# Building a nanobody around a glutamate

One glutamate sits at the centre of this binding site, on a strand of a DUF736 domain-containing protein from Leptospira. The starting binder, a nanobody, reaches it with both CDR2 and CDR3, while CDR1 meets a neighbouring loop of the target.

Target sequence: MSKLGYMSAEKTDKNGKRFFDLEINLPFCVKMKFFVTENGQKHSPDGKHSSPDFYVYYATNRVGAIWKKISKNSQEFLSAEIVAPSFPDGKLKFALFLNKEDQDTYNVIVSTQRERGDEVTEEVPY

Starting nanobody: EVQLVESGGGLVQPGGSLRLSCAASGFTIRRRAMAWYRQAPGKGRELVAGIFPLGSTIYADSVKGRFTISRDNAKNTLYLQMNSLRPEDTAVYYCAAHRRPGTYLSEDDAYWGQGTLVTVSS

This is the structural model for those sequences.
């Protein structure tokens, strides 16, 4: 699994709205920048437990979602996906983990379907 | 100095409610995984509920739907709202916080309070 970006600590815009900056830095791609906002409707009367905890925006367009998860090792993390037409199922899937050194930002961790121990030793160069 | 001080325990009838509080000092709780544990007489200590820095929660199956863990970062205080109490909920309840900031919850590397007794009896 590779670190391929980061998410900022929570920020407040000039209108008081809270958000996060999200960057995804895939190899050979232009740096992708998004905004992340909390889903205020998750715990409303019409909300679902399966609803996203956060939404991902590119400008004004909602392009993805983020869910809070707890790993089998009792570690909280964020599971995310965004629209990515060139990826399997039209989605780029990734995880966010709190950066232990600064404890305010998040590391973007992308797992590929081909990243397996037995296949890593047979990887074709370029 | 890190301290966790529980309060809010007491005697309550079955079906009643209590709210436990855990005031933390010496660290800020917003970046810590924290939990409530309980220990009944003659039994081992068990996890009751946990809360993580981003607000994710976990609950023991025996308390789901009746207990709610929460925190107030401004007051640096962890809470356990206990509703529909049963005699089997009788125990000493302990507040715990992971010794380091982060997203892990482990009782092996935690600060502990001294506990508060909850007795559910007629």
């Amino acid at each position: 699994m590779s670190k391929l970006g980061y998410m900022s600590a929570e920020k407040t815009d000039k209108n008081g709205k809270r958000f996060f900056d999200l960057e995804i830095n895939l190899p050979f791609c232009v740096k992708m920048k998004f905004f992340v906002t909390e889903n205020g409707q998750k715990h409303s009367p019409d909300g679902k437990h399966s609803s996203p905890d956060f939404y991902v925006y590119y400008a004004t367009n909602r392009v993805g979602a983020i869910w809070k998860k707890i790993s089998k090792n009792s570690q909280e993390f964020l599971s995310a996906e965004i629209v990515a037409p060139s990826f399997p199922d039209g989605k780029l899937k990734f995880a966010l983990f709190l950066n232990k050194e600064d404890q305010d930002t998040y590391n973007v961790i992308v797992s590929t379907q081909r990243e397996r121990g037995d296949e890593v030793t047979e990887e074709v160069p370029y | 100095e890190v301290q966790l001080v529980e309060s809010g325990g007491g005697l309550v009838q079955p079906g009643g409610s209590l709210r436990l509080s855990c005031a933390a000092s010496g660290f800020t709780i917003r970046r810590r995984a924290m939990a409530w544990y309980r220990q009944a007489p003659g039994k081992g200590r068990e996890l009751v509920a946990g809360i993580f820095p981003l607000g994710s929660t976990i609950y023991a199956d025996s308390v789901k739907g009746r207990f709610t863990i929460s925190r107030d970062n401004a007051k640096n205080t962890l809470y356990l709202q206990m509703n529909s109490l049963r005699p089997e909920d009788t125990a000493v309840y302990y507040c715990a916080a992971h010794r380091r900031p982060g997203t892990y919850l482990s009782e092996d590397d935690a600060y502990w309070g001294q506990g508060t007794l909850v007795t559910v009896s007629s």

All structures and changes in binding described here are computed, not measured. Residues are numbered sequentially along each chain, without an antibody numbering scheme.

The glutamate is the target's Glu76, and it shares its strand with Ser74 and Gln75. The target's Ile70, Leu78 and Leu98 offer nonpolar surface nearby, and its Gln103 and Asp104 lie in the neighbouring loop. Each variant is made from the best design so far, the incumbent, and compared with it.

## CDR3 and CDR2 at the Glu76 strand

The first variant combines T103F and L105Y in CDR3. The binder's Thr103 rests against target Glu76 and hydrogen-bonds to its backbone, while Leu105 pairs its own backbone with that of target Ser74. If these edits go ahead, the incumbent is predicted to be roughly matched as a binder, so it stays.

Neither aromatic residue keeps a steady hold on the target. The contacts do not explain why losing those bonds costs so little.

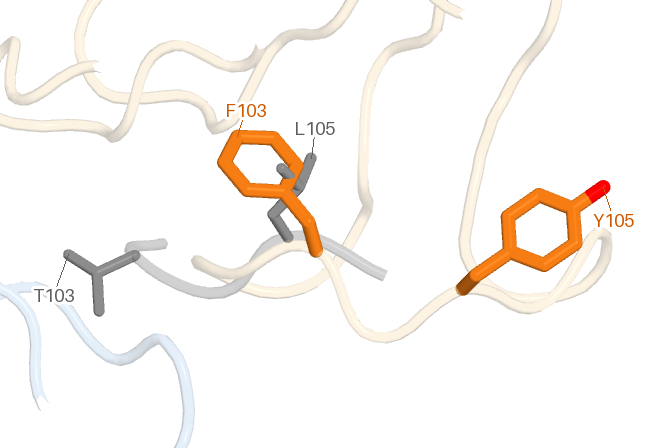
T103F and L105Y, with the old binder laid onto the new pose; close-ups show old side chains in gray, new ones in orange and target residues in blue, though none is near enough to draw here. In every panel, a dashed line is a polar contact in that particular model; only those that persist from model to model count as bonds in the text.

L54M and S56W change CDR2. The binder's Leu54 lies against target Glu76, Leu78 and Tyr106, and its backbone bonds to Lys68 and Glu76. The binder's Ser56 touches target Ile70 and bonds to Glu76 through both backbone and hydroxyl. Once this variant is considered, binding is expected to fall sharply relative to the incumbent.

The variant cannot be placed on the target with confidence. Tryptophan may be too large for the serine's spot, and it lacks the hydroxyl, but the methionine could share the blame.

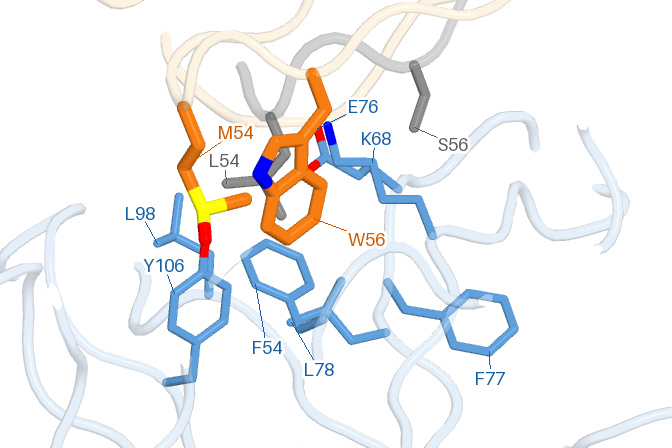
L54M and S56W, shown with target residues including Lys68, Glu76, Leu78 and Tyr106.

T103P replaces only the CDR3 threonine that leans on target Glu76 and bonds to its backbone. After this edit, the binder shows a predicted gain in affinity, and the variant becomes the incumbent.

Pro103 keeps the backbone pairing with Glu76 and presses against both that residue and target Gln75. Elsewhere, the binder's Phe52 gains contact with Gln75, and its Ile58 with target Ile70. Proline has no backbone NH to donate, but its carbonyl can still accept a hydrogen bond. Its ring probably steadies the loop in a shape that suits the strand.

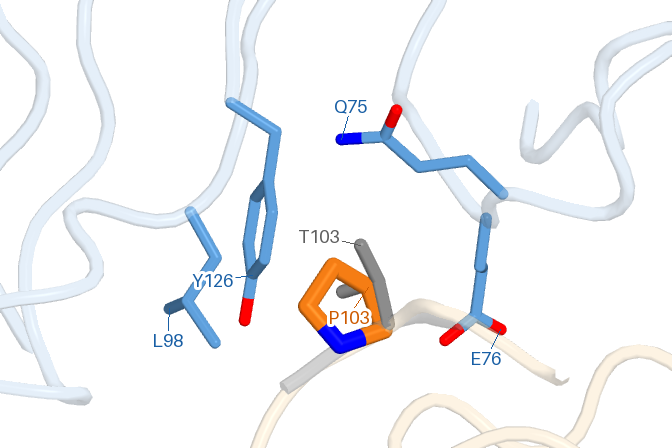
T103P, shown with target Gln75, Glu76, Leu98 and Tyr126.

## CDR2 between Ile70 and Glu76

F52Y and S56E come together. The binder's Phe52 spreads over target Ile70, Ser74, Gln75 and Glu76, and Ser56 offers its hydroxyl to Glu76. In silico, the pair should lower affinity substantially.

No reliable binding arrangement emerges. A likely cause is the new carboxylate next to that of Glu76, which turns a hydrogen bond into repulsion. The tyrosine's added hydroxyl may also fit poorly, and the effects cannot be separated.

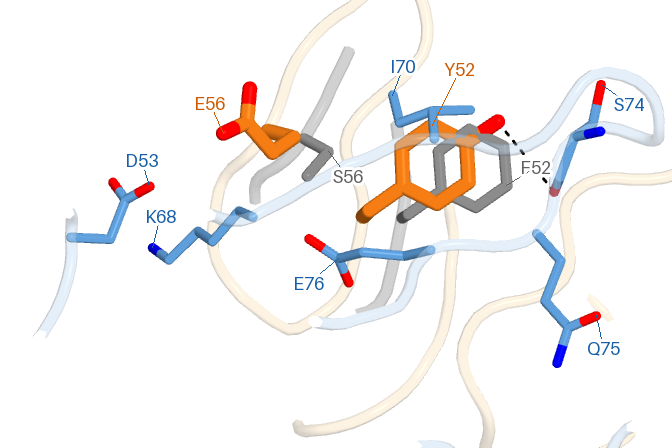
F52Y and S56E, shown with target residues including Lys68, Ile70, Ser74, Gln75 and Glu76.

The next variant carries P53Y and I58M. The binder's Pro53 only grazes target Glu76, while Ile58 sits against target Ile70. Applied to this binder, the edits yield a looser predicted complex, and the incumbent stays.

Tyr53 reaches target Leu98 and makes a backbone hydrogen bond to Glu76. However, Met58 hardly meets Ile70, the binder's Gly55 loses its bond to Glu76, and Phe52 parts from target Gln75. The new contacts seem to come at the expense of the rest of CDR2.

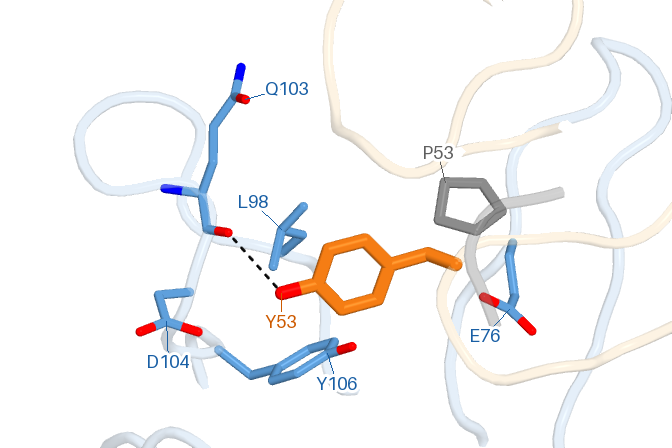
P53Y, shown with target Glu76, Leu98, Gln103, Asp104 and Tyr106.

S56R puts a positive charge in place of the serine that touches target Ile70 and bonds to Glu76. If this edit goes ahead, the incumbent is predicted to remain the better binder by far.

The modelled complex is too uncertain to give contacts. Arginine can form a salt bridge with glutamate, but it needs room to do so. Since little serine already reaches Glu76, the much longer side chain probably overshoots or crowds the site.

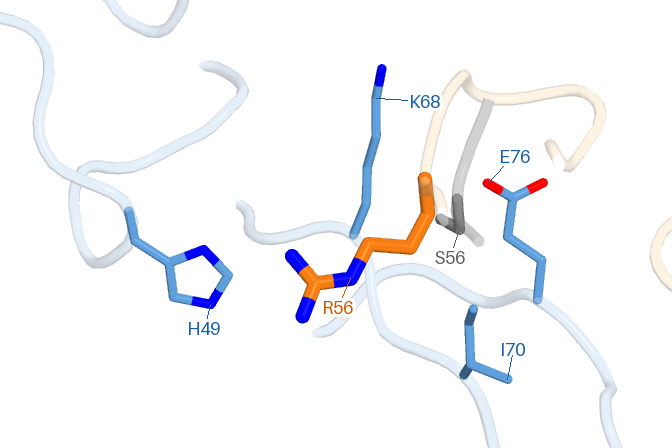
S56R, shown with target His49, Lys68, Ile70 and Glu76.

## The rings beside Gln75

P103W exchanges the CDR3 proline, which lies against target Gln75 and Glu76, for the largest aromatic side chain. With this variant, binding is expected to drop far below the incumbent's.

The nanobody has no dependable position on the target. Losing proline's restraint while adding an indole may disrupt the backbone pairing. Size alone is an incomplete explanation, because phenylalanine at this position, together with L105Y, ranks level with the starting design.

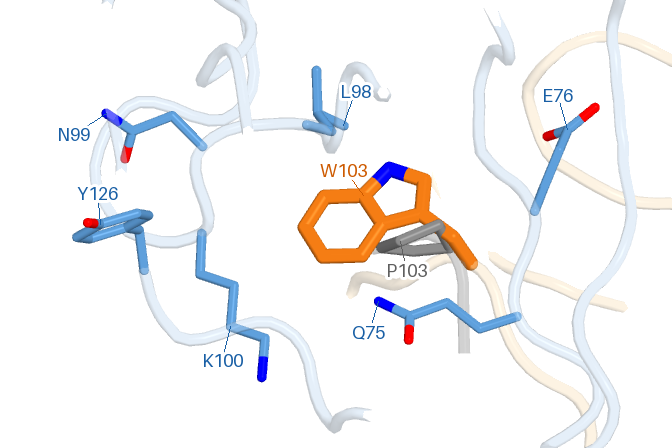
P103W, shown with target residues including Gln75, Glu76, Leu98 and Tyr126.

F52K replaces the CDR2 ring that covers target Ile70 and the stretch from Ser74 to Glu76. After this edit, the binder shows a large predicted loss of affinity.

Its placement is again unresolved. A flexible, charged lysine presumably cannot supply the flat nonpolar face that phenylalanine lays over this patch, even with an acidic residue close by.

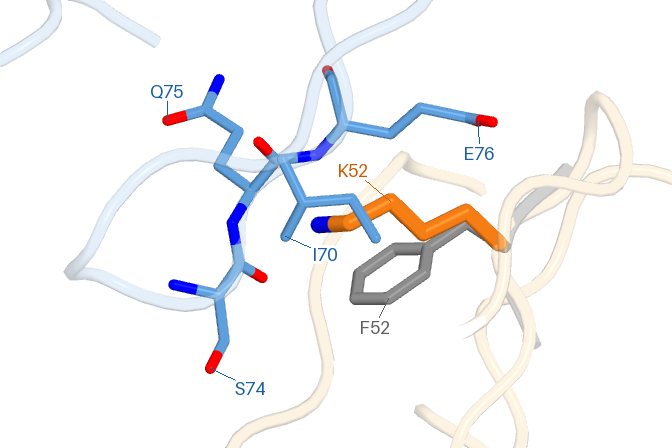
F52K, with the variant laid onto the earlier design's pose beside target Ile70, Ser74, Gln75 and Glu76.

## The rim of the interface and Ser74

R30S in CDR1 arrives with Y104R in CDR3. The binder's Arg30 has no lasting contact with the target, and Tyr104 rests on target Gln75. In silico, these edits should raise affinity, and both join T103P in the incumbent.

Ser30 stays clear of the target, Arg104 only brushes Ser74 and Gln75, and the binder's Phe52 loses its contact with Gln75. These contacts do not account for the gain. Moving a positive charge from one loop to another may help, but neither edit can be credited alone.

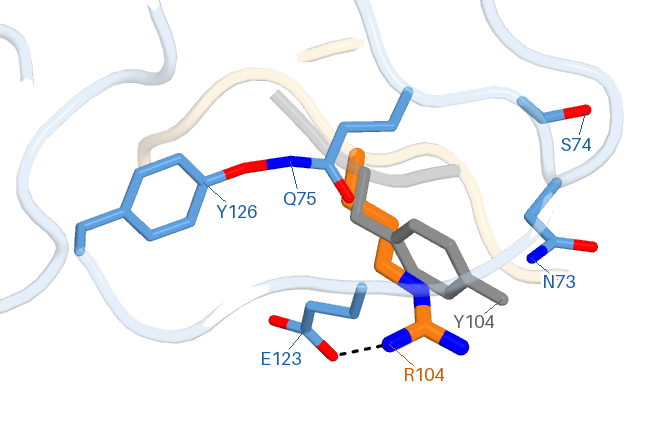
Y104R, shown with target Asn73, Ser74, Gln75, Glu123 and Tyr126.

L105H alters the CDR3 leucine whose backbone pairs with that of target Ser74. Applied to the incumbent, it yields a much looser binder in the prediction.

No trustworthy bound structure results. Histidine could in principle make the same backbone bond, so the leucine side chain may help position the loop. Any such need appears to depend on context, given the level outcome of L105Y alongside T103F.

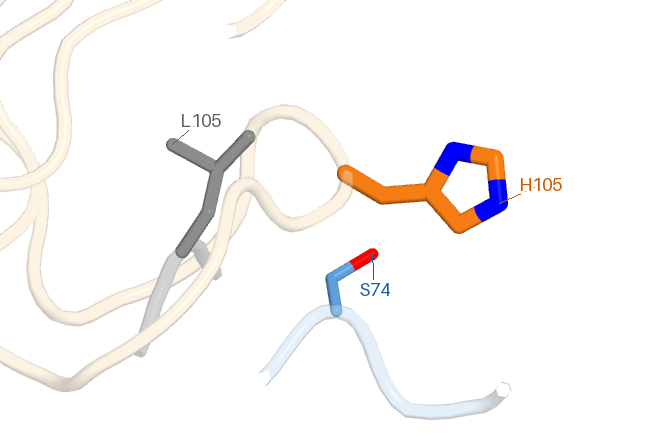
L105H, with the variant laid onto the earlier design's pose beside target Ser74.

H98N and E107P lie on either side of the CDR3 segment that meets the strand. Neither His98 nor Glu107 of the binder touches the target consistently. If the edits go ahead, the incumbent is predicted to be outperformed, so both are carried forward.

Asn98 and Pro107 make no steady contact either, but the binder's Arg104 now settles against target Gln75. The benefit is probably indirect. Proline may stiffen the loop, asparagine may adjust its base, or removing a negative charge may ease the approach to an acidic patch.

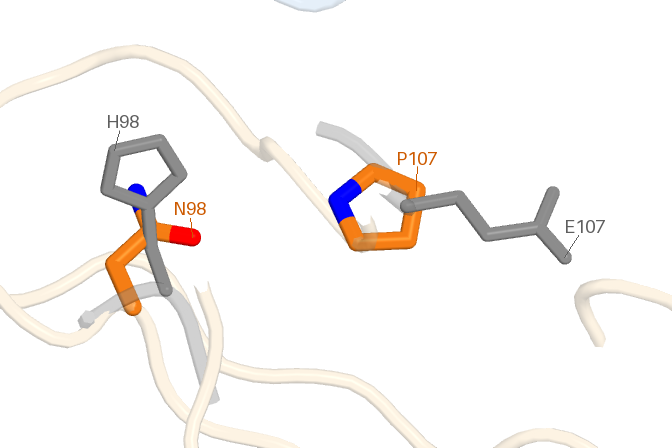
H98N and E107P, with no target residue near enough to draw.

## CDR1 at the Asp104 loop

R31Y replaces a binder arginine that forms a salt bridge with target Asp104 and hydrogen-bonds to the backbone of Gln103. Once this variant is considered, binding is expected to decrease steeply relative to the incumbent.

Tyr31 finds no stable partner on the target. A neutral ring cannot reproduce the charge pairing, which likely anchors CDR1 to this loop.

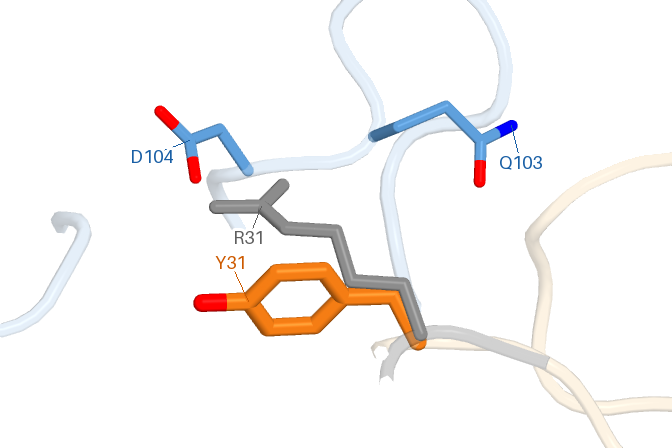
R31Y, shown with target Gln103 and Asp104.

## Along the strand and its nonpolar flanks

L105E puts an acid in place of the binder leucine that shares a backbone bond with target Ser74. After this edit, computed affinity falls well short of the incumbent's.

The prediction settles on no convincing complex. As with histidine, a more polar side chain may disturb the loop shape that presents this backbone to Ser74. The negative charge could add to the cost.

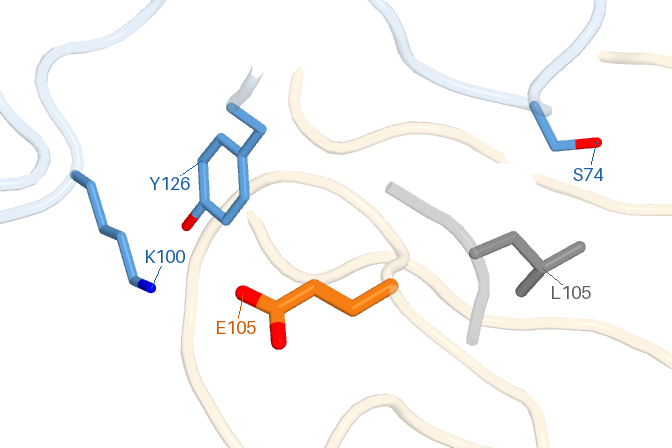
L105E, with the variant laid onto the earlier design's pose beside target Ser74, Lys100 and Tyr126.

S56A and P103N affect both loops that meet target Glu76. The binder's Ser56 bonds to it through hydroxyl and backbone. Pro103 pairs with its backbone and by now nestles among target Gln75, Glu76, Leu98 and Tyr126. In silico, the edits should lower affinity greatly.

Ala56 keeps the backbone bond and also touches target Lys68, but the hydroxyl bond is gone. Asn103 bonds to the Glu76 backbone and still meets Leu98, yet gives up Gln75 and Tyr126. The binder's Pro101 also loses its backbone bond to Tyr126.

Other contacts shift: the binder's Leu54 trades packing against target Lys68 for Tyr106, and Arg104 and Leu105 lean on target Ser74. This apparently cannot make up for the missing hydroxyl, the missing proline ring, or both.

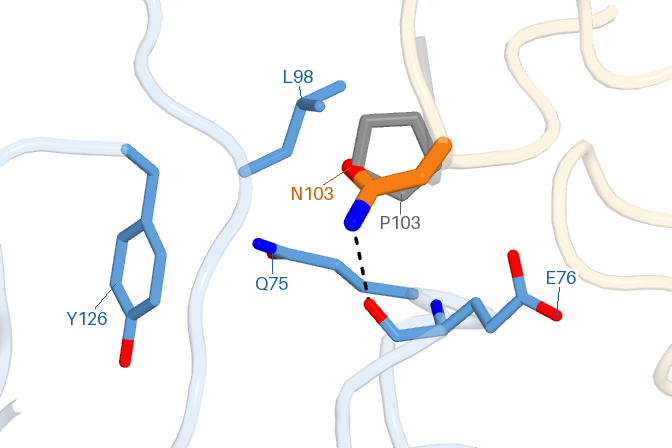
P103N, shown with target Gln75, Glu76, Leu98 and Tyr126.

I58T in CDR2 is paired with G102R in CDR3. The binder's Ile58 rests on target Ile70, while Gly102 skims target Leu98, Gln103 and Tyr126. Applied together, the edits yield a weaker predicted binder, and the incumbent stays.

Thr58 scarcely reaches Ile70, and Arg102 gains no firm contact. The binder's Arg31 loses its hold on target Gln103 and Asp104, and Pro101 loses its bond to Tyr126. Arginine may crowd a space that suits glycine, while threonine offers Ile70 less nonpolar surface. Either could contribute.

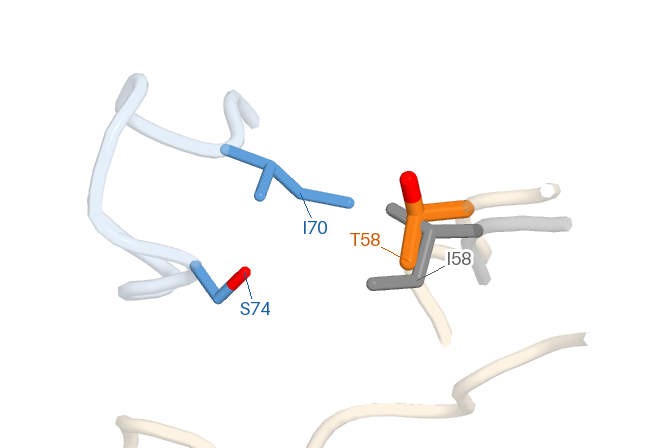
I58T, shown with target Ile70 and Ser74.

## The whole interface

The best design overall carries R30S, H98N, T103P, Y104R and E107P. It is predicted to bind far better than the starting nanobody, though confidence in its modelled interface is only moderate. In that model, the binder's Arg104 both touches and hydrogen-bonds to target Gln75.

Final nanobody: EVQLVESGGGLVQPGGSLRLSCAASGFTISRRAMAWYRQAPGKGRELVAGIFPLGSTIYADSVKGRFTISRDNAKNTLYLQMNSLRPEDTAVYYCAANRRPGPRLSPDDAYWGQGTLVTVSS

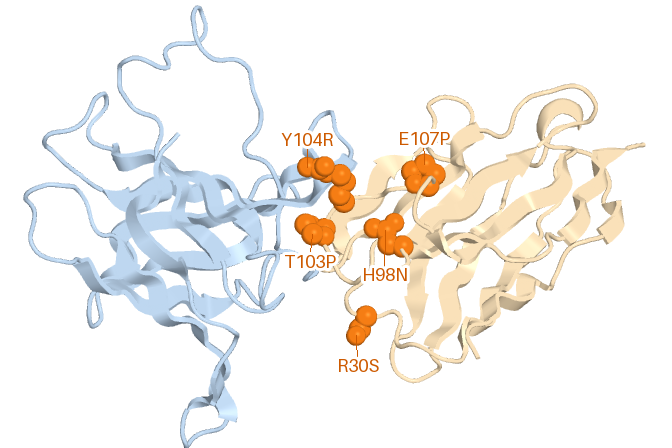
The whole final complex, with the target in pale blue, the binder in pale orange and side chains that differ from the start as orange spheres.

## What this target wants from a binder

The predictions favor surrounding target Glu76 with backbone groups from binder positions 54 to 56 and a small hydroxyl side chain at 56. Nonpolar binder residues frame these bonds: Phe52 and Ile58 against target Ile70, and Leu54 against target Leu78. In CDR1, they favor arginine at 31, facing target Asp104.

In CDR3, they favor proline at 103 and leucine at 105, whose backbones pair with the target strand. The preferred loop also keeps Pro101 and Gly102. The binder's Ser30, Asn98, Arg104 and Pro107 have support only as paired edits.

The predictions argue against bulky or charged side chains at binder position 56, lysine at 52, tryptophan at 103, histidine or glutamate at 105, and giving up the salt bridge at 31. Around Glu76, they favor a close fit and well-placed hydrogen bonds over simply supplying the opposite charge.